# Edits to a minibinder against prefoldin subunit alpha

The binder covers a surface of prefoldin subunit alpha from Thermoprotei made up of one face of a helix, rich in glutamates, and the adjoining strands, which expose several hydrophobic side chains. It has 94 residues and meets this surface mainly through its fourth helix.

Target: MSKNAKLEARLREDLERHIVELQNLQAQYEALKASFDALLSMLSEVKVVKEELKTLSQLNKGEKILIPLGNRVFIKAEIVDPTKTLFNLGGGVYAILKPKEAGEKLTEYEKDLSENLNRVQKELTETARKIAIIQNAIRRLQEKIEKKQKK

Starting binder: MSKEERFSRALSRMREHFKQFPEEERKELDEILDQLEEAVKKGDDDLIVYLGFRFMAALPEAQNSSNSSPHLKSLAFYLYRAFAFYLSQFIFNR

Structure prediction before any mutation:
Amino acid sequence: MSKNAKLEARLREDLERHIVELQNLQAQYEALKASFDALLSMLSEVKVVKEELKTLSQLNKGEKILIPLGNRVFIKAEIVDPTKTLFNLGGGVYAILKPKEAGEKLTEYEKDLSENLNRVQKELTETARKIAIIQNAIRRLQEKIEKKQKK
Amino acid sequence: MSKEERFSRALSRMREHFKQFPEEERKELDEILDQLEEAVKKGDDDLIVYLGFRFMAALPEAQNSSNSSPHLKSLAFYLYRAFAFYLSQFIFNR
Repeated sequence: MSKNAKLEARLREDLERHIVELQNLQAQYEALKASFDALLSMLSEVKVVKEELKTLSQLNKGEKILIPLGNRVFIKAEIVDPTKTLFNLGGGVYAILKPKEAGEKLTEYEKDLSENLNRVQKELTETARKIAIIQNAIRRLQEKIEKKQKK
Repeated sequence: MSKEERFSRALSRMREHFKQFPEEERKELDEILDQLEEAVKKGDDDLIVYLGFRFMAALPEAQNSSNSSPHLKSLAFYLYRAFAFYLSQFIFNR
């Protein structure tokens, strides 16, 4: 095997290893992005519901409300007891909480979500940086292989 | 706190949430909210209800036309449901 053939074989092996590593990093990035989007969705829910709980605490028994069943069908409902909510604590456990208590628990949950979101954002940034580095290395290896073939 | 004050605060919070939406979708929603704020200042409950239903109709279209991430679709859903809750004051409890 000629010296040029050995060198080209080594470059192609290095390229293959970098491509596999890029694929692994891209899969990691997509998993982190899915986690980031899920955390953002949870955070959006918490913020909107906390605002609704503040309004609920100002209402009286018997207050009429509009409940959408979708984009076309709405029903009129009556608040039986505006002083109680059924709160999902997680793990299949539910508790009856006053609107203010539910809001306080949502504030704690919001803090946890925000901390997790920040951590995932940092991991996304680091993974993106690694992808950029490996992409540049792949480009350089491809250029070296192309120059050898032309000569 | 009066229903008008509660609704005005809700409109202000809606604007903050809509900053996350693409500009074209935000523009129509903001225009309706501007008109709603004016109707609230005038105490025109019939106009508030009319504009409120216009706003609720615009939210699903912004949701569907957006090529946005899942979280923006989720946000639009929760805002739609919350807005119906806030609008109830002017529909039923005049």

All structures and changes in binding described here are computed, not measured. Each trial edits the working design, meaning the best binder so far, and is compared with it. Edits come in pairs, so their individual effects remain uncertain. Residues belong to the binder unless marked as the target's.

## Trial 1: Y78K and A82Y

The Y78K/A82Y variant is predicted to bind much less tightly than the working design. On helix 4, Y78 lies against target E45 and V48 and hydrogen-bonds to that glutamate, while A82 sits against target E52. The variant has no reliable pose. Lysine may be a poor substitute for the broad ring, or tyrosine too bulky for the alanine's space. Both edits are dropped.

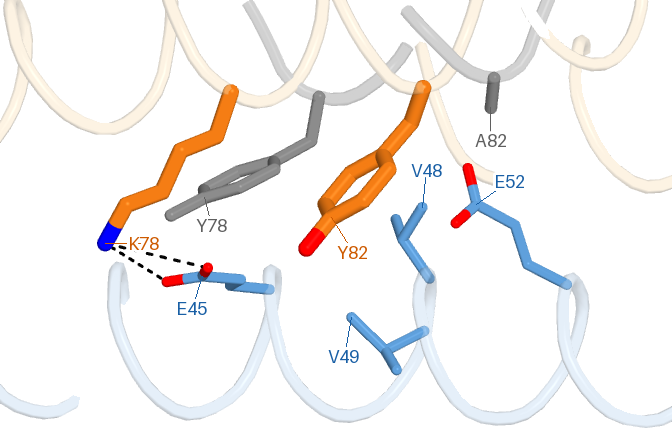
A82Y and Y78K near target E45, V48, V49 and E52, with old side chains gray, new ones orange and target residues blue. Here and below, any dashes link polar atoms that lie close in one sampled model; the text follows the consensus of the predictions, so the two can differ.

## Trial 2: F85R and I91L

Following F85R and I91L, predicted binding is reduced. F85, on helix 4, packs among target E52, T55, L56, L59 and I65. Arginine trades this packing for a salt bridge to target E52 and a hydrogen bond to target T55, while R81 loses its own bridge to that glutamate. L91 gains packing on target L66, but apparently too little to offset the lost hydrophobic contact. Neither edit is kept.

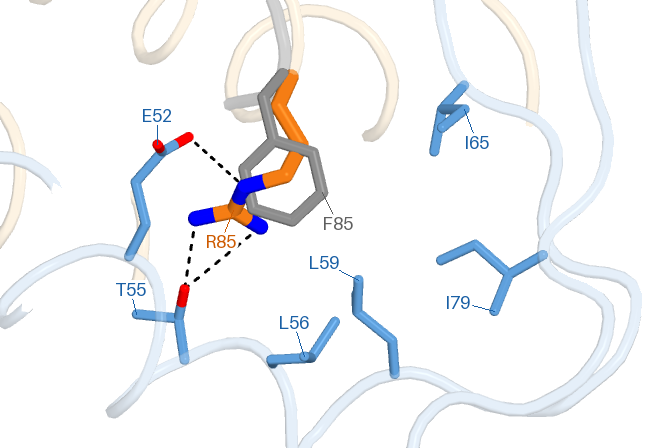
F85R with target E52, T55, L56, L59 and I65.

## Trial 3: E24D and Y80F

In the model, E24D and Y80F seem not to matter for binding. Position 24, on helix 2, makes no lasting target contact either way. On helix 4, F80 loses the tyrosine's hydrogen bond to the backbone of target G70 but still packs on target P68 and F74, adding target N71. The hydroxyl appears dispensable. The working design is unchanged.

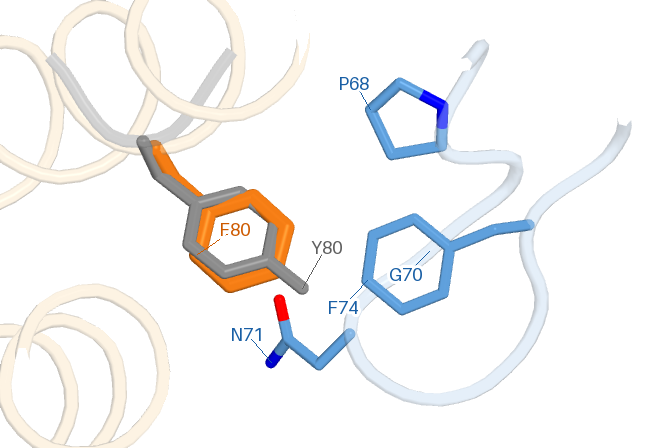
Y80F with target P68, G70, N71 and F74.

## Trial 4: L79A and Q89M

Carrying L79A and Q89M, the binder is expected to be far weaker. Both positions are on helix 4, where L79 only grazes target V48 and Q89 hydrogen-bonds to target E63. The variant cannot be placed with confidence, and these modest contacts do not explain so large a loss. The pair is discarded.

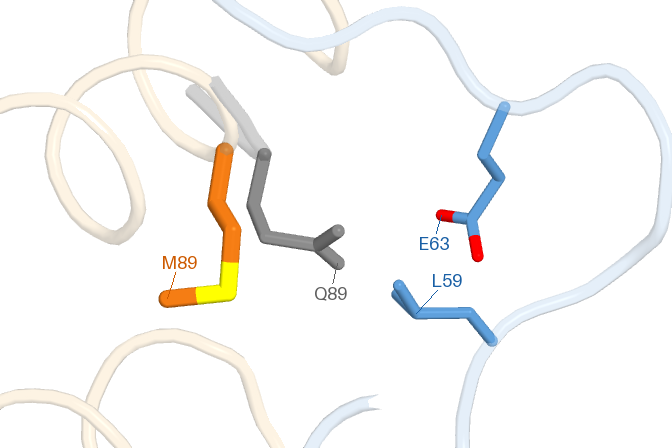
Q89M with target L59 and E63.

## Trial 5: P70Q and Q89L

The P70Q and Q89L substitutions enhance predicted affinity. Early in helix 4, P70 hardly reaches target D37 and S41, whereas Q70 makes a backbone hydrogen bond with target D37. L89 gives up the glutamine's bond to target E63 and packs on target L59 and I65. Leucine plausibly suits this hydrophobic patch, though the methionine variant in trial 4 warns that hydrophobicity may not suffice. Both edits enter the working design.

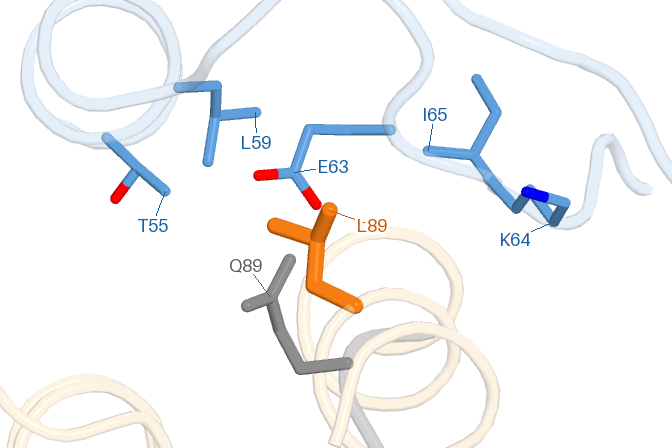
Q89L with target T55, L59, E63, K64 and I65.

## Trial 6: F85Y and N93L

The F85Y/N93L variant is computed to bind far less tightly, and has no dependable pose. F85Y adds a hydroxyl to a ring packed near target L59 and I65. N93, in the terminal loop, hydrogen-bonds to target E63 and the backbone of target K64, which a leucine side chain cannot do. Either mismatch could be responsible, and neither edit is retained.

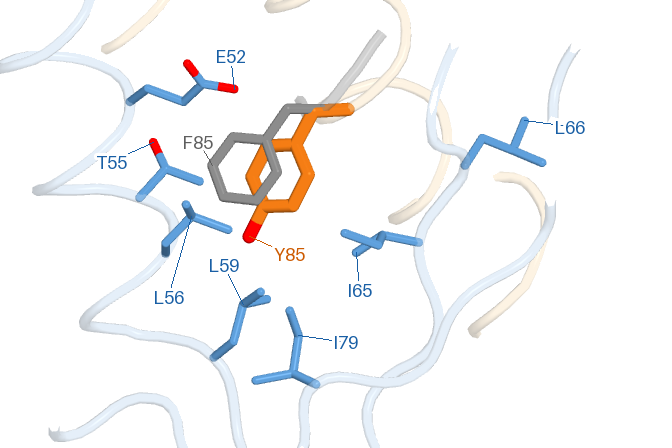
F85Y with target residues including E52, T55, L59 and I65.

## Trial 7: R81E and F85M

After R81E and F85M, modelled binding is sharply reduced. No convincing complex emerges. R81, on helix 4, forms a salt bridge with target E52, so glutamate here would likely turn attraction into repulsion. Methionine also replaces the rigid F85 ring with a flexible chain. The working design stays as it is.

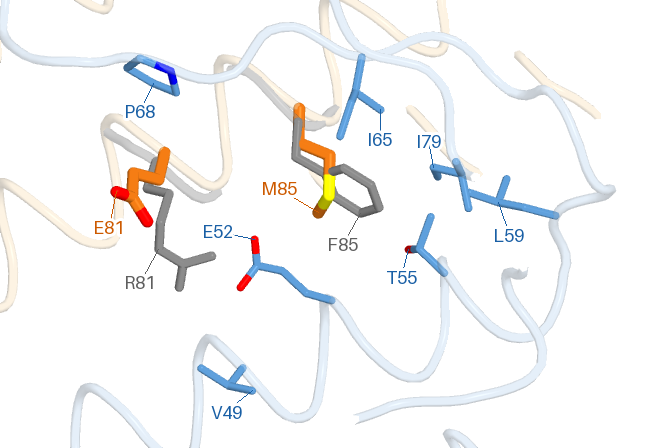
F85M and R81E, laid onto the earlier design's pose, near target V49, E52, T55, L59 and I65.

## Trial 8: H71L and A84I

H71L and A84I, both on helix 4, seem to help predicted binding. H71 packs on target D37, L40 and S41; L71 shifts to target D37, A38 and S41. A84 touches only target P68, whereas I84 also reaches target L66 and F74, suggesting that it fills spare hydrophobic space. Elsewhere, Q20 and S74 gain hydrogen bonds to target S44 and E45, respectively, while Y78 loses its bond. Both edits are carried forward.

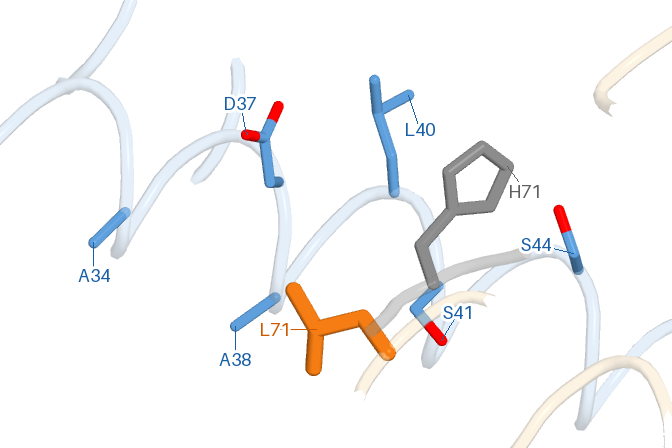
H71L with target A34, D37, A38, L40, S41 and S44.

## Trial 9: R13H and N93K

With R13H and N93K, the binder is predicted to be much weaker. On helix 1, H13 replaces the arginine's salt bridge to target E51 with a hydrogen bond, and H17 loses contact with that glutamate. K93 makes no steady contact, forfeiting the asparagine's bonds to target E63 and K64. Both losses may contribute, and the edits are set aside.

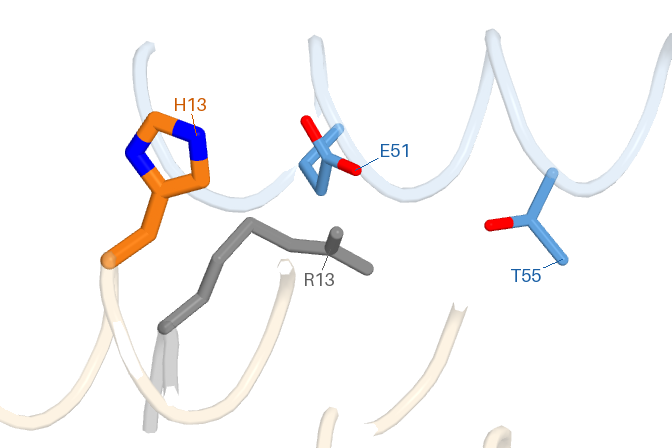
R13H with target E51 and T55.

## Trial 10: Y78L and N93K

The Y78L and N93K substitutions greatly reduce computed affinity. Y78 now rests on target E45 and V49, and leucine moves to target S44, E45 and V48. K93 again loses hold of the target strand. This recurrence points toward position 93, although losing the Y78 ring may also be costly. Neither edit is adopted.

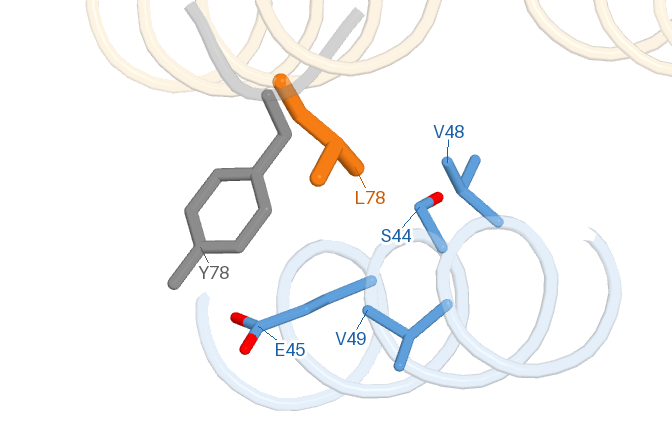
Y78L with target S44, E45, V48 and V49.

## Trial 11: Q63K and Y80F

The Q63K/Y80F variant is predicted to bind about as tightly as the working design. Position 63, on helix 3, has no stable target contact before or after. F80 packs on target F74, which Y80 now only brushes, but M56 loses its contact there, perhaps cancelling any gain. The pair is not kept.

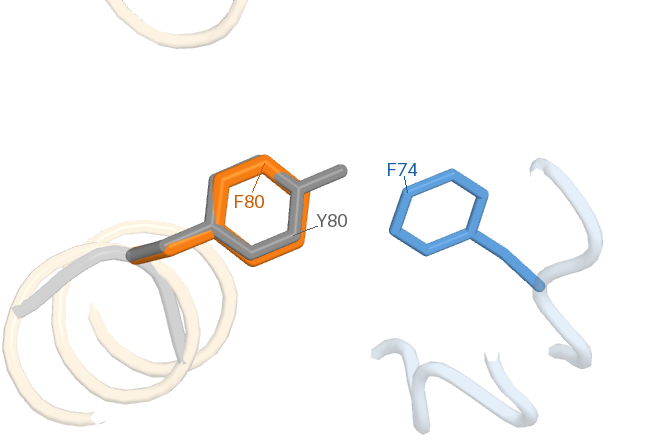
Y80F with target F74.

## Trial 12: S74T and F92H

Following S74T and F92H, predicted binding falls steeply. On helix 4, S74 hydrogen-bonds to target E45, and F92 packs on target L66 and K76. The variant's placement is uncertain. Histidine may be too polar for this packing, and branched threonine may fit the helix less well than serine. Both edits are dropped.

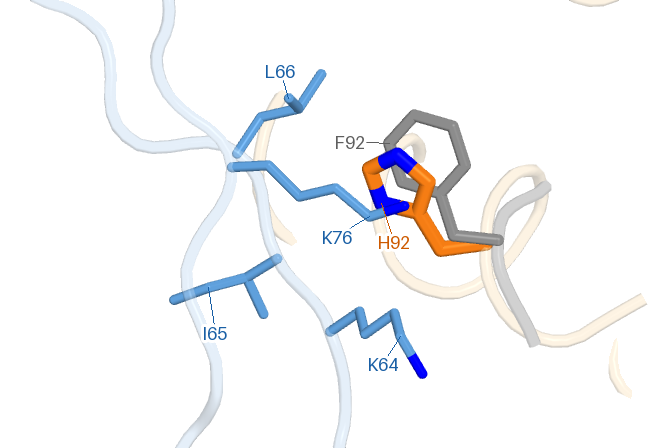
F92H with target K64, I65, L66 and K76.

## Trial 13: L75R and Y86H

In the model, L75R and Y86H seem to hurt binding badly. L75 packs helix 4 against target S44 and E45, but arginine merely skims target L40 and S41, and nearby L71 loses contacts too. H86 still touches target T55 but loses the tyrosine's packing and backbone hydrogen bond with target E52. The helices probably fit together less closely. The working design is unchanged.

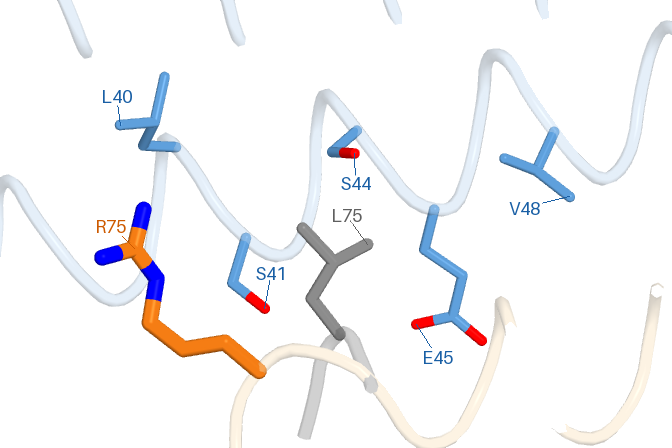
L75R with target L40, S41, S44, E45 and V48.

## Trial 14: D45E and R94N

Carrying D45E and R94N, the binder is expected to be about as strong as before. Neither binder position 45, on helix 3, nor the terminal position 94 touches the target consistently with either side chain, which probably explains the tolerance. The edits are not retained.

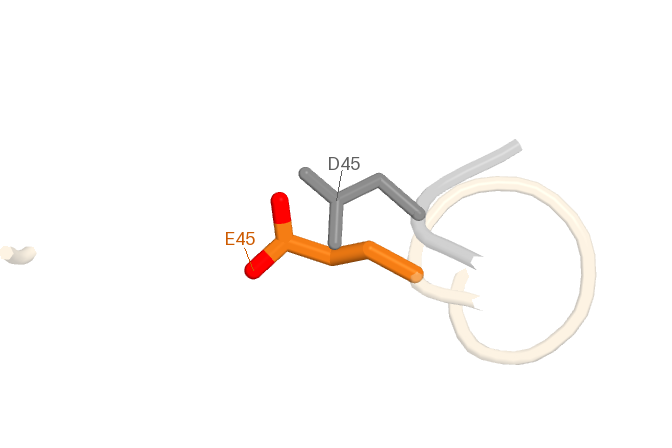
D45E, with no target residue close enough to be drawn.

## Trial 15: L71H and Y86Q

The L71H and Y86Q substitutions are roughly neutral for predicted affinity. H71 packs on target L40 in place of target D37, A38 and S41. Q86 loses the ring's packing on target E52 but hydrogen-bonds to target E52 and T55. Since histidine returns without evident cost, A84I may have driven the gain in trial 8, unless Y86Q compensates here. The working design keeps L71 and Y86.

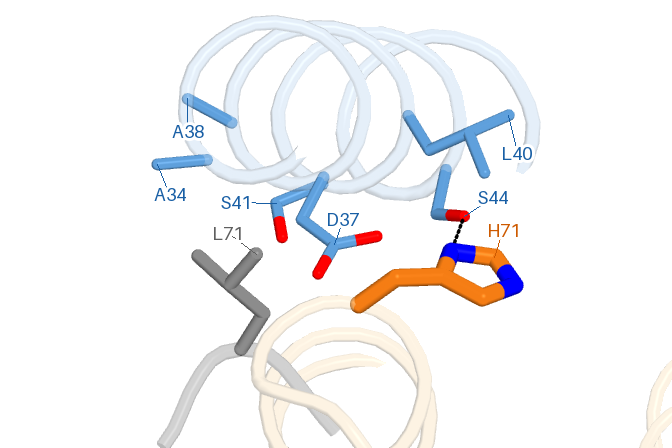
L71H with target A34, D37, A38, L40, S41 and S44.

## Trial 16: R6Y and Q20T

The R6Y/Q20T variant is modelled as binding much less tightly. On helix 1, position 6 only grazes target T55, Q58 and L59 with either residue. T20 loses the glutamine's hydrogen bond to target S44, perhaps because it is too short. Contacts also shift at M56 and L71, but the size of the loss is not well explained. The pair is discarded.

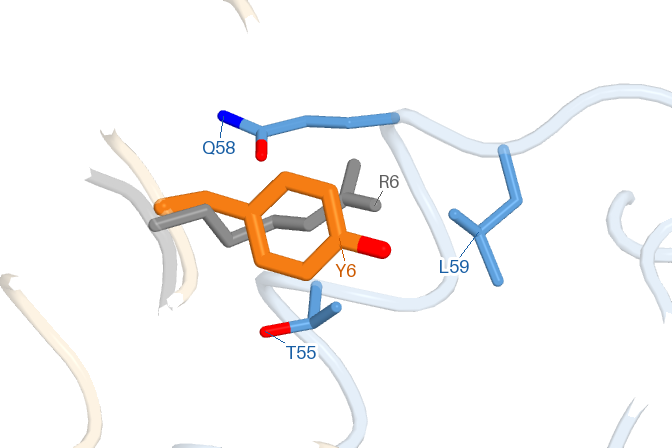
R6Y with target T55, Q58 and L59.

## Trial 17: L75A and Y86F

After L75A and Y86F, computed binding is greatly reduced. A75 loses the leucine's contacts with target S44 and E45. F86 packs on target E51, E52 and T55 but lacks the tyrosine's hydrogen bond. As the glutamine variant at 86 is tolerated and both variants at 75 fare poorly, L75A is the likelier cause, though the missing bond may contribute. Neither edit is kept.

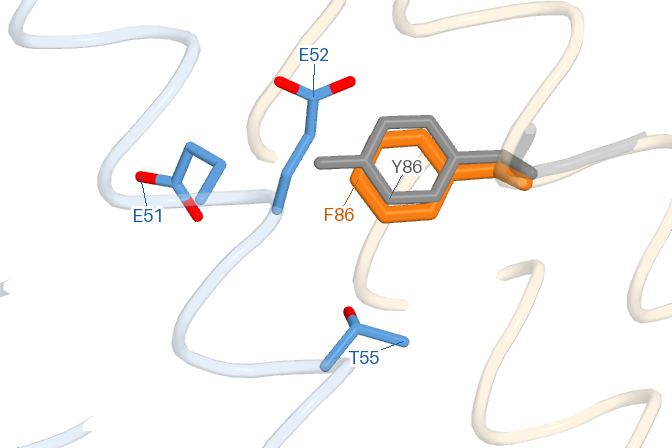
Y86F with target E51, E52 and T55.

## Trial 18: F92Y and N93L

F92Y and N93L seem to hurt predicted binding severely, leaving no trustworthy pose. Tyrosine adds a hydroxyl to the ring lying against target L66 and K76, and leucine removes the polar side chain facing target E63 and K64. Either could loosen this end of the binder. Both edits are dropped.

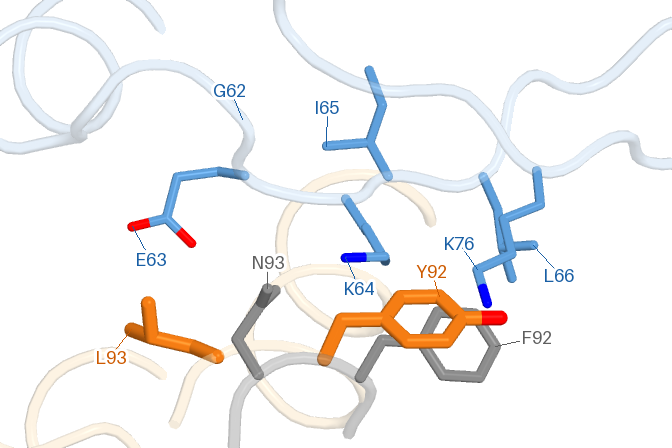
F92Y and N93L with target G62, E63, K64, I65, L66 and K76.

## The final design

The best design overall comes from trial 8 and carries P70Q, H71L, A84I and Q89L. It is predicted to bind far better than the starting binder, with a confidently modelled interface.

Final binder: MSKEERFSRALSRMREHFKQFPEEERKELDEILDQLEEAVKKGDDDLIVYLGFRFMAALPEAQNSSNSSQLLKSLAFYLYRAFIFYLSLFIFNR

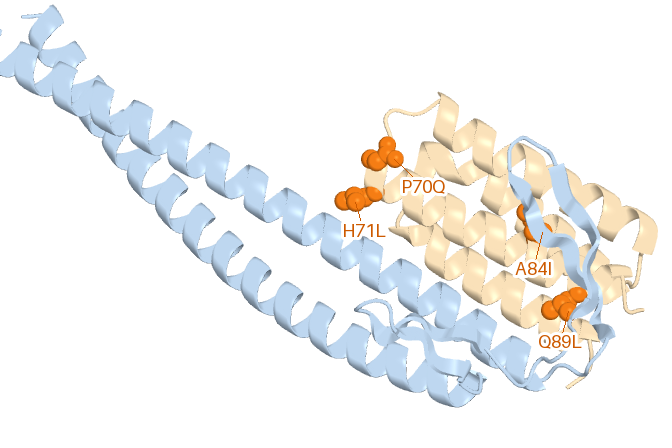
The final complex, with the target pale blue, the binder pale orange and side chains that differ from the start as orange spheres.

## What this target wants from a binder

The predictions favor hydrophobic side chains along helix 4: I84 against target L66, P68 and F74, F85 and L89 against target I65 and its neighbours, and F92 against target L66 and K76. Along the target helix, they favor keeping leucine at 75, tyrosine at 78 and a small residue at 82.

Polar partners flank this packing. The favored design has arginines at 13 and 81 for target E51 and E52, hydrogen bonds from Q20 and S74 to target S44 and E45, and S88 and N93 bonded to the target strand's backbone. Every variant replacing N93 is predicted to be much weaker, though each carries a second edit.

Positions 71, 80 and 86 appear to allow some choice, and edits away from the interface offer no predicted gain. The predictions argue against replacing F85, L75 or N93, making position 92 more polar, or setting an acidic side chain opposite the target's glutamates.